# Side-chain edits in a minibinder against a PemK/MazF family toxin

The target was a PemK/MazF family toxin from a type II toxin-antitoxin system of Alphaproteobacteria. The site of interest comprised a leucine-rich helical surface near the C-terminus of the sequence shown, together with neighbouring strands and loops.

Target sequence: MSLPSGIRPSPGQVLMCDFGPDPDNVTPPGLMVGPLAVRPEIYKERQVIVINSSNGLTTVVPLSTVAPRSPLKIHFKITAGSYDFLSHAEDSWVKADLISTVSNQRLDRPYLAGKRQTVSISKSDFREVRKTVLHALAMSQLASLLDALP

The binder was a helical miniprotein of 68 residues.

Starting sequence: SFTLREFKRLARGLLRRVFAKYGAQSRKGRAARRFINRQIRKGKGANADELFDLLWSIIIFILRLDSS

Here is the predicted structure of the unmutated complex.
Amino acid sequence: MSLPSGIRPSPGQVLMCDFGPDPDNVTPPGLMVGPLAVRPEIYKERQVIVINSSNGLTTVVPLSTVAPRSPLKIHFKITAGSYDFLSHAEDSWVKADLISTVSNQRLDRPYLAGKRQTVSISKSDFREVRKTVLHALAMSQLASLLDALP
Amino acid sequence: SFTLREFKRLARGLLRRVFAKYGAQSRKGRAARRFINRQIRKGKGANADELFDLLWSIIIFILRLDSS
Repeated sequence: MSLPSGIRPSPGQVLMCDFGPDPDNVTPPGLMVGPLAVRPEIYKERQVIVINSSNGLTTVVPLSTVAPRSPLKIHFKITAGSYDFLSHAEDSWVKADLISTVSNQRLDRPYLAGKRQTVSISKSDFREVRKTVLHALAMSQLASLLDALP
Repeated sequence: SFTLREFKRLARGLLRRVFAKYGAQSRKGRAARRFINRQIRKGKGANADELFDLLWSIIIFILRLDSS
């Protein structure tokens, strides 16, 4: 199932993204563009946060319940139970080094209470996500500007 | 507070990074010049939040330029 016709994902929205099957058995889903498209790259369906969407393509940052070995400024932890649509048992880690641009055909809304729902993270959490993206792009001086805005 | 002068400086710095990577006369360099200059023009009269949004648009443009 895909997003409803004519609907564009919005910044801060959380979606499920199908990165494709296990690369050991097929062509990798992803010759993901940029330095983040290395093995073991993302495959299978994962939760993602929307950064931007236009022209049928959406730039996303994945969430993972696997904590990074050494958390850096390119990571942000969403504490378990912060959102009904994320894990209540494990923290969800934003990993900006895995930023990807995907077809909207790979995207769908997550299930919440047995049905597909439109869900987003808070404005404050999305500010933190944007900081991780800036750090991943070696633009750390710009990340502090987000803290200066209302 | 984020000012128009600082915004212009950062936006022009980003354009120079695109030029260094692709060449100022390349298709990507020319497209970036047009887009970034348009954001700079929109910045006149903008408040700090609006200036940051324009800068973010430039960053997204560059990310998608690298993908194309």

All structures and binding effects described here were computed, not measured. Each candidate was compared with the parent sequence, meaning the best design up to that point. The starting design could not be placed on the target with confidence.

## Binder helices 1 and 3

Ile59Lys + Ile60Leu was predicted to be a setback. The edits put a positive charge at one hydrophobic position of binder helix 3 and moved the side-chain branch at the next. Neither candidate nor parent had a reliable pose, so contacts could not explain the result.

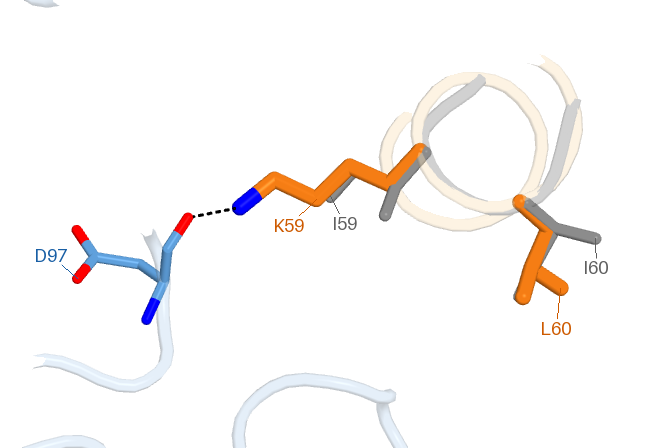
Ile59Lys + Ile60Leu near target Asp97, with the old binder laid onto the new pose, old side chains in gray, new ones in orange and the target residue in blue. Dashes in these pictures mark polar contacts in a single prediction; a bond that most other predictions lack is treated as absent in the text.

Leu14Tyr + Ala48Phe was flagged as probably indistinguishable from the parent sequence in predicted binding. Adding aromatic rings to helices 1 and 3 left the binder's placement unresolved, and the edits were not kept.

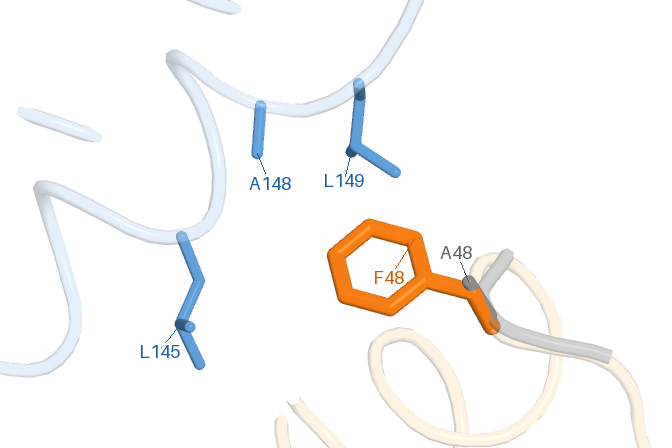
Ala48Phe with target Leu145, Ala148 and Leu149.

With Phe52Val + Ile60Trp, computed binding came out weaker than for the parent sequence. This candidate removed a ring early in helix 3 and added a larger one two turns later. Its pose was too uncertain to assign the loss to either edit.

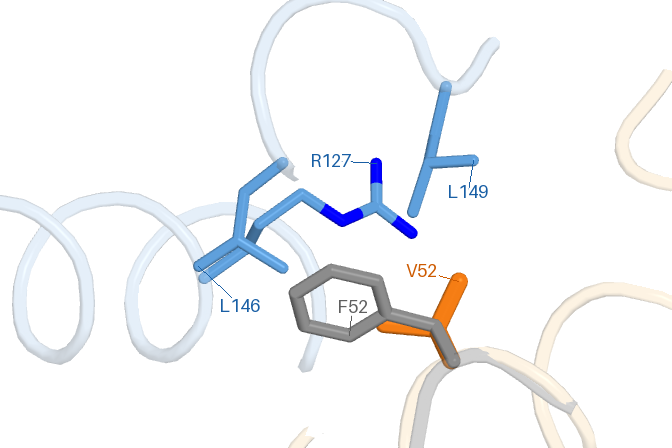
Phe52Val with target Arg127, Leu146 and Leu149, the old binder overlaid on the new pose.

Ile59Glu + Ile60Val was a likely setback in the predictions. Binder position 59 became acidic and position 60 lost a carbon, again without a dependable pose. Charges of both signs had now accompanied losses at position 59, suggesting a nonpolar preference, although position 60 had changed each time too.

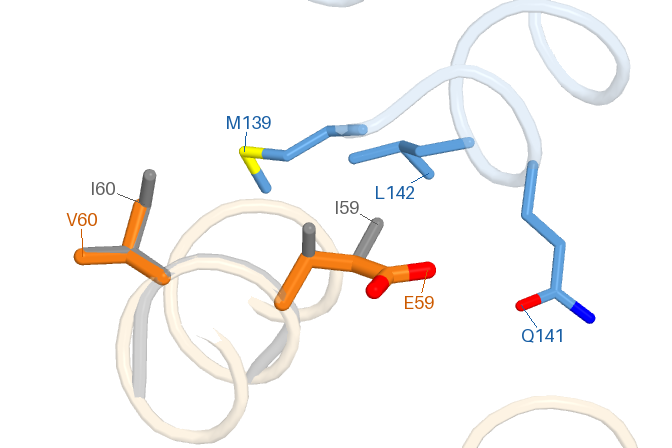
Ile59Glu + Ile60Val with target Met139, Gln141 and Leu142, the old binder overlaid on the new pose.

Trp56Ser was flagged as probably looser than the parent sequence in modelled binding. Replacing an indole with a small hydroxyl side chain stripped nonpolar surface from the middle of helix 3. That was a plausible cause, but there were no trustworthy contacts to confirm it.

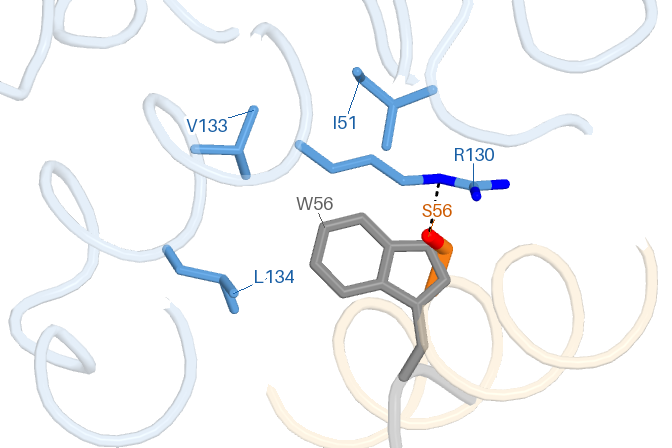
Trp56Ser with target Ile51, Arg130, Val133 and Leu134.

With Phe52Ser + Ile59Leu, predicted binding came out weaker than for the parent sequence. The binding mode remained undefined. As with Phe52Val, removal of the ring at binder position 52 coincided with a loss, though the accompanying edit could have contributed.

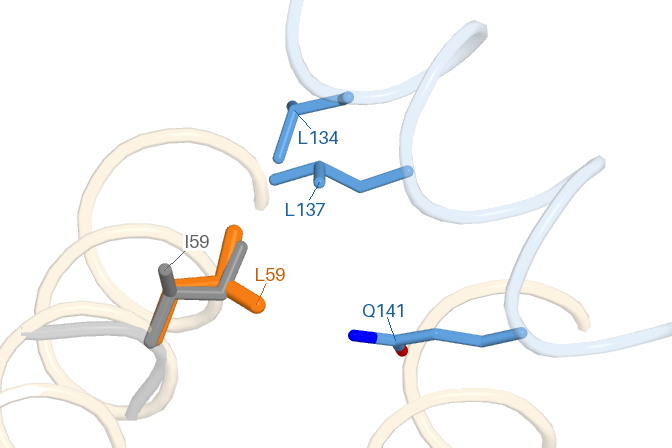
Ile59Leu with target Leu134, Leu137 and Gln141, the old binder overlaid on the new pose.

Arg17Ala + Leu55Val was expected to be a setback. The edits removed a positive charge from helix 1 and put a shorter, less helix-favoring residue in helix 3. No settled pose was available to explain the outcome, and the starting design remained the parent.

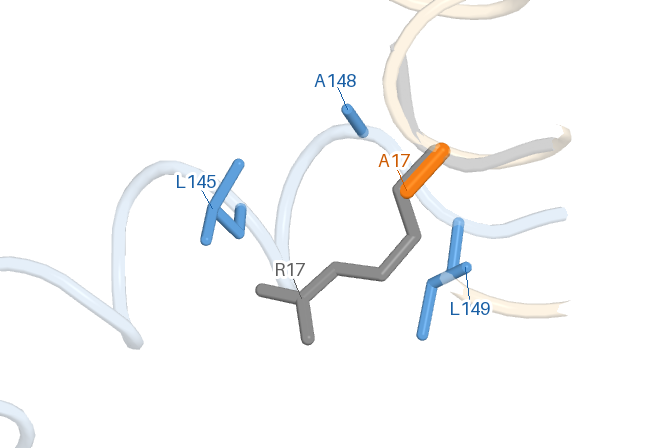
Arg17Ala with target Leu145, Ala148 and Leu149, the old binder overlaid on the new pose.

Trp56Phe + Leu63Tyr was flagged as probably far tighter than the parent sequence in predicted binding. The binder now adopted a well-defined pose, with helix 3 lying across the site. Binder Phe56 nestled against target Ile51, Arg130, Val133 and Leu134. Two turns along, binder Tyr63 rested on target Thr59, Ile99 and Leu137 and hydrogen-bonded to the Ile99 backbone.

A phenyl ring may have fitted the first, largely nonpolar patch better than the bulkier indole, while supplying surface that serine lacked. Tyrosine may have covered the second patch more fully than leucine. Neither edit was tested alone on this parent, and both were carried forward.

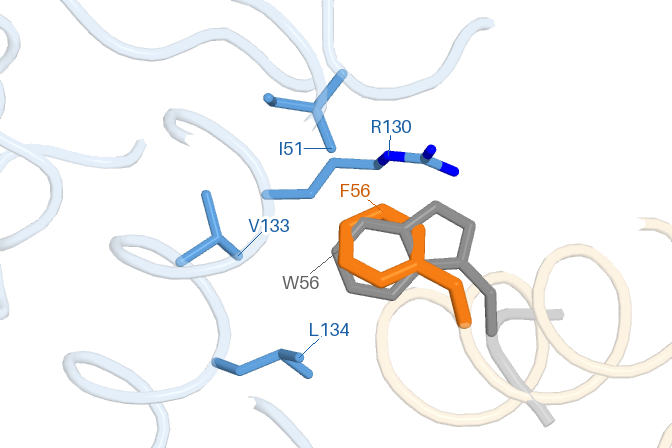
Trp56Phe with target Ile51, Arg130, Val133 and Leu134.

## The target-facing side of helix 3

With Asp53Tyr + Arg64Ser, computed binding came out far weaker than for the new parent sequence. In the parent, binder Asp53 formed a salt bridge with target Arg130, while binder Arg64 hydrogen-bonded to target Asn52 and Ser54, including the Ser54 backbone. The candidate no longer docked reliably. Removing polar anchors toward both ends of the helix may have unsettled it, but their separate contributions were not resolved.

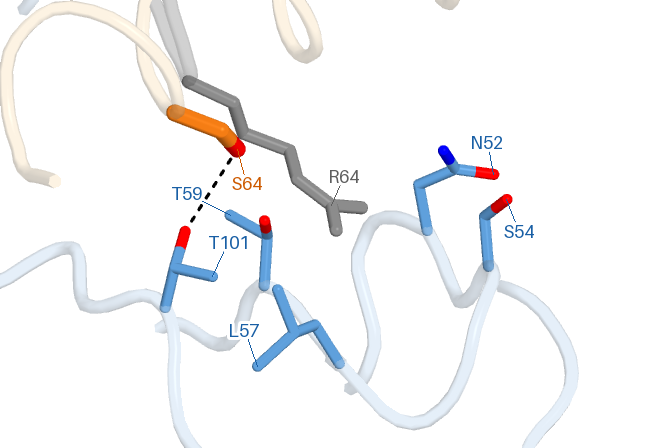
Arg64Ser with target Asn52, Ser54, Leu57, Thr59 and Thr101.

Phe52Arg + Arg64Met was predicted to be a large setback. Binder Phe52 had lain against target Arg130, Leu134, Leu146 and Leu149, whereas arginine made no persistent contact. A cation was presumably ill suited to a leucine patch bordered by another arginine. Binder Met64 still touched target Asn52 but lacked the hydrogen bonds of Arg64, so either edit could have been costly.

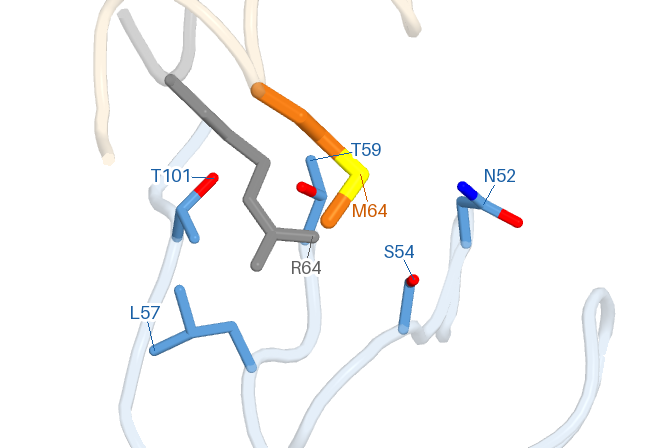
Arg64Met with target Asn52, Ser54, Leu57, Thr59 and Thr101.

Phe52Trp + Ile60Leu was flagged as probably far looser than the parent sequence in modelled binding. Binder Trp52 kept target Leu146 and Leu149 but lost Arg130 and Leu134. Binder Leu60 touched target Asn52 and Thr59, where isoleucine had touched Ile51 and Asn52.

The changes spread along the interface. Binder Tyr63 lost its contact with target Thr59 and its hydrogen bond to Ile99, and binder Leu10 replaced Phe2 against target Leu145. A new salt bridge from binder Asp49 to target Lys123 and a hydrogen bond from binder Ser57 to target Asn52 did not compensate. The pattern suggested that side-chain shape, beyond hydrophobicity alone, determined how the helix was seated.

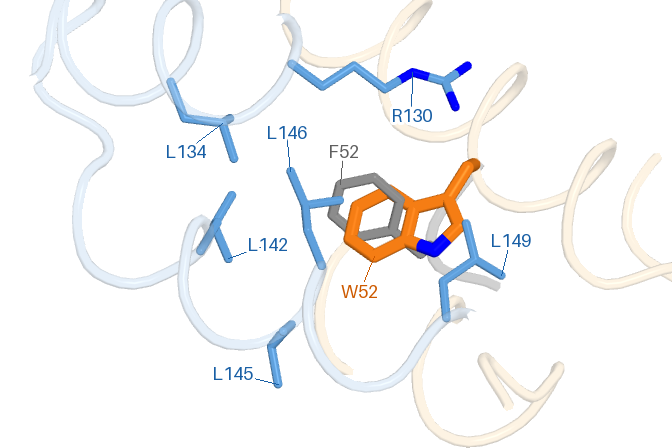
Phe52Trp with target Arg130, Leu134, Leu142, Leu145, Leu146 and Leu149.

With Tyr63Met, predicted binding came out far weaker than for the parent sequence. Methionine reached the same target residues, Thr59, Ile99 and Leu137, but lacked both the ring and the hydrogen bond to the Ile99 backbone. A flexible chain may have filled this patch less well than a rigid, flat ring, although this edit alone did not separate the two losses.

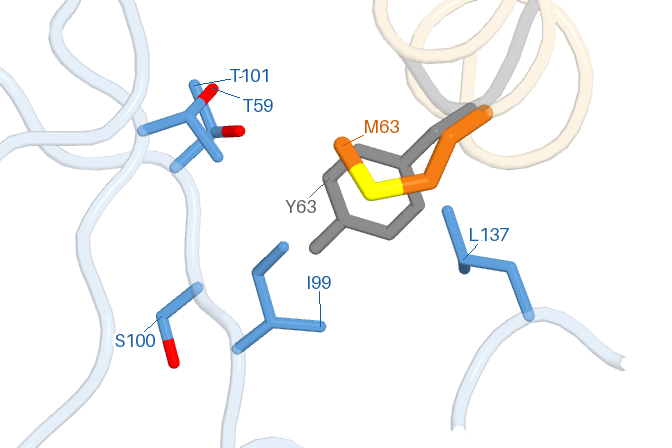
Tyr63Met with target Thr59, Ile99, Ser100, Thr101 and Leu137.

Ile60Gln was likely a major setback, according to the predictions. Binder Ile60 had sat against target Ile51 and Asn52, and with glutamine the complex lost its defined arrangement. Placing an amide against target Ile51 probably carried a desolvation cost that the compact hydrocarbon avoided. The parent was retained.

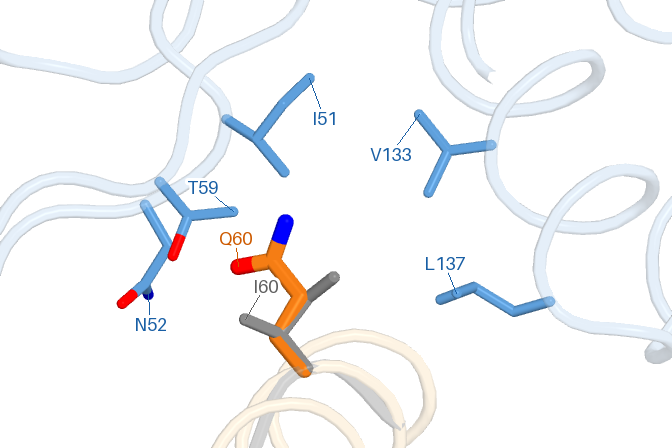
Ile60Gln with target Ile51, Asn52, Thr59, Val133 and Leu137, the variant laid onto the parent's pose.

Arg64Asn was flagged as probably tighter than the parent sequence in computed binding. Asparagine gave up the hydrogen bonds to target Asn52 and Ser54 and formed others to Thr59 and Thr101, also packing against Thr101. Binder Ile60 additionally came into contact with target Thr59.

A short amide, able to donate and accept hydrogen bonds, appeared well matched to these threonines and had less flexibility to lose than arginine. The earlier serine may have been too short and methionine too nonpolar, though both had come with other edits. Arg64Asn was carried forward.

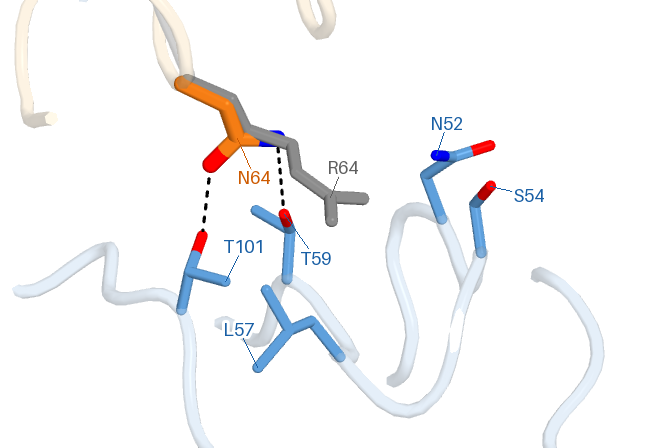
Arg64Asn with target Asn52, Ser54, Leu57, Thr59 and Thr101.

With Asp49Ser + Ile59Val, predicted binding came out stronger than for the parent sequence. Binder Asp49 had only grazed target Leu149 and Pro150, and serine brushed Leu149 alone. Binder Val59 kept isoleucine's contact with target Leu134 but not that with Leu142. The contacts did not explain the gain. Removing a peripheral charge or easing crowding could have helped, and both edits entered the parent sequence.

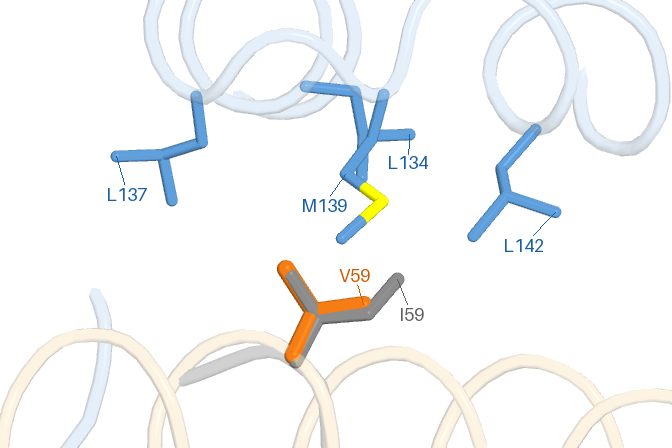
Ile59Val with target Leu134, Leu137, Met139 and Leu142.

## The binder's N-terminal loop and helix 3

Ser1Asn was predicted to be a wash. Neither side chain made lasting contact with the target, consistent with a mild polar exchange outside the interface. The parent kept Ser1.

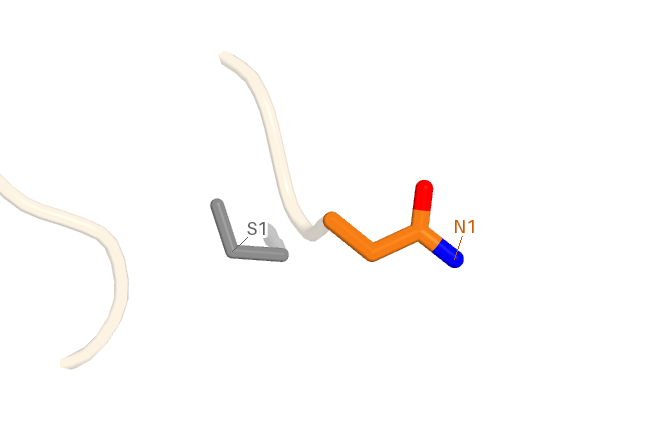
Ser1Asn, with no target residue close enough to be drawn.

Phe2Leu + Tyr63Phe was flagged as probably indistinguishable from the parent sequence in modelled binding. Binder Phe2 had leaned on target Leu145, which leucine only skimmed. Binder Phe63 lost the backbone hydrogen bond but kept target Thr59, Ile99 and Leu137 and added Ser100. Set beside Tyr63Met, this suggested that the ring mattered more than its hydroxyl, although the second edit and the different parent limited the comparison. Neither edit was kept.

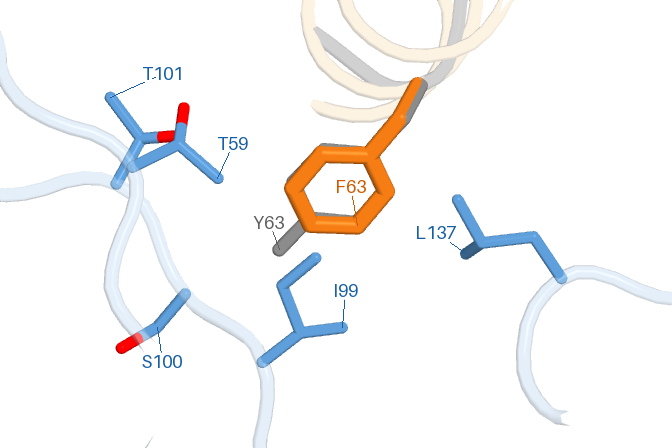
Tyr63Phe with target Thr59, Ile99, Ser100, Thr101 and Leu137.

With Phe2Leu + Ser57Ala, computed binding came out about equal to that of the parent sequence. Binder Leu2 did not maintain the contact with target Leu145, and binder position 57 engaged the target steadily as neither serine nor alanine. The loop contact therefore appeared dispensable, and the parent stayed unchanged.

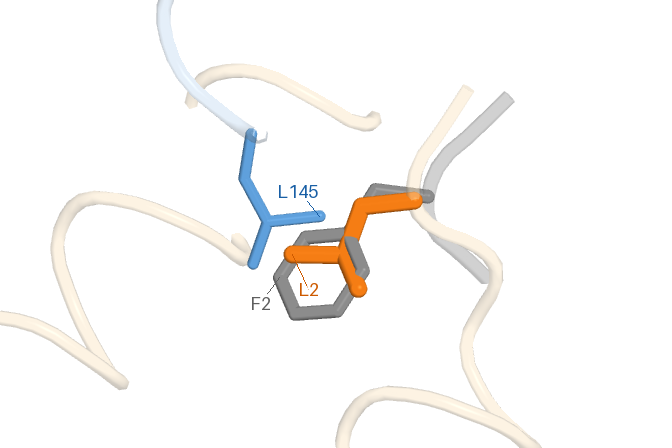
Phe2Leu with target Leu145.

## The interface as a whole

The best design carried Asp49Ser + Trp56Phe + Ile59Val + Leu63Tyr + Arg64Asn. It had a confidently modelled interface and was predicted to bind far better than the starting design.

Final sequence: SFTLREFKRLARGLLRRVFAKYGAQSRKGRAARRFINRQIRKGKGANASELFDLLFSIVIFIYNLDSS

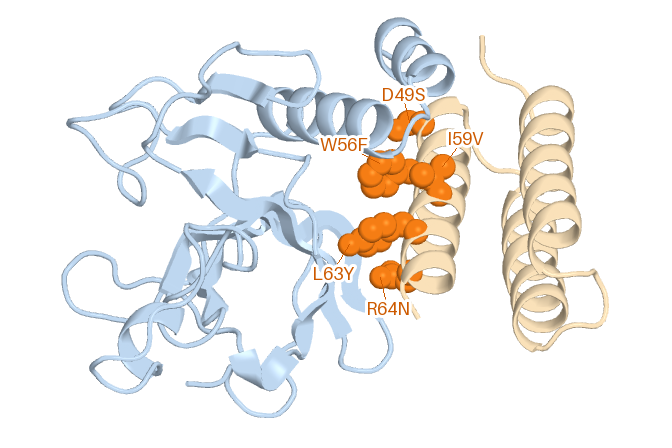
The whole final complex, with the target in pale blue, the binder in pale orange and side chains that differ from the start as orange spheres.

The predictions favored a helix presenting a stripe of aromatic rings across the target's helices and strands. Binder Phe52 covered target Arg130, Leu134, Leu145, Leu146 and Leu149, and binder Phe56 occupied the patch around target Ile51 and Val133. Binder position 63 was best served by tyrosine or phenylalanine against target Thr59, Ile99 and Leu137. Branched aliphatic residues filled in alongside: binder Ile60 against target Ile51, Asn52 and Thr59, binder Val59 against target Leu134, and binder Leu55 against target Leu142. From helix 1, binder Leu10 and Leu14 met target Leu142 and Met139, respectively.

The favored polar contacts flanked this stripe, with binder Asp53 paired to target Arg130 and binder Asn64 hydrogen-bonded to target Thr59 and Thr101. Binder positions 1, 2 and 57 tolerated the modest changes tried. On the evidence of single edits, the predictions disfavored serine at binder position 56, glutamine at 60 and methionine at 63. Paired edits argued, less directly, against replacing binder Phe52, Asp53 or Ile60, against a charge at 59, and against serine or methionine at 64.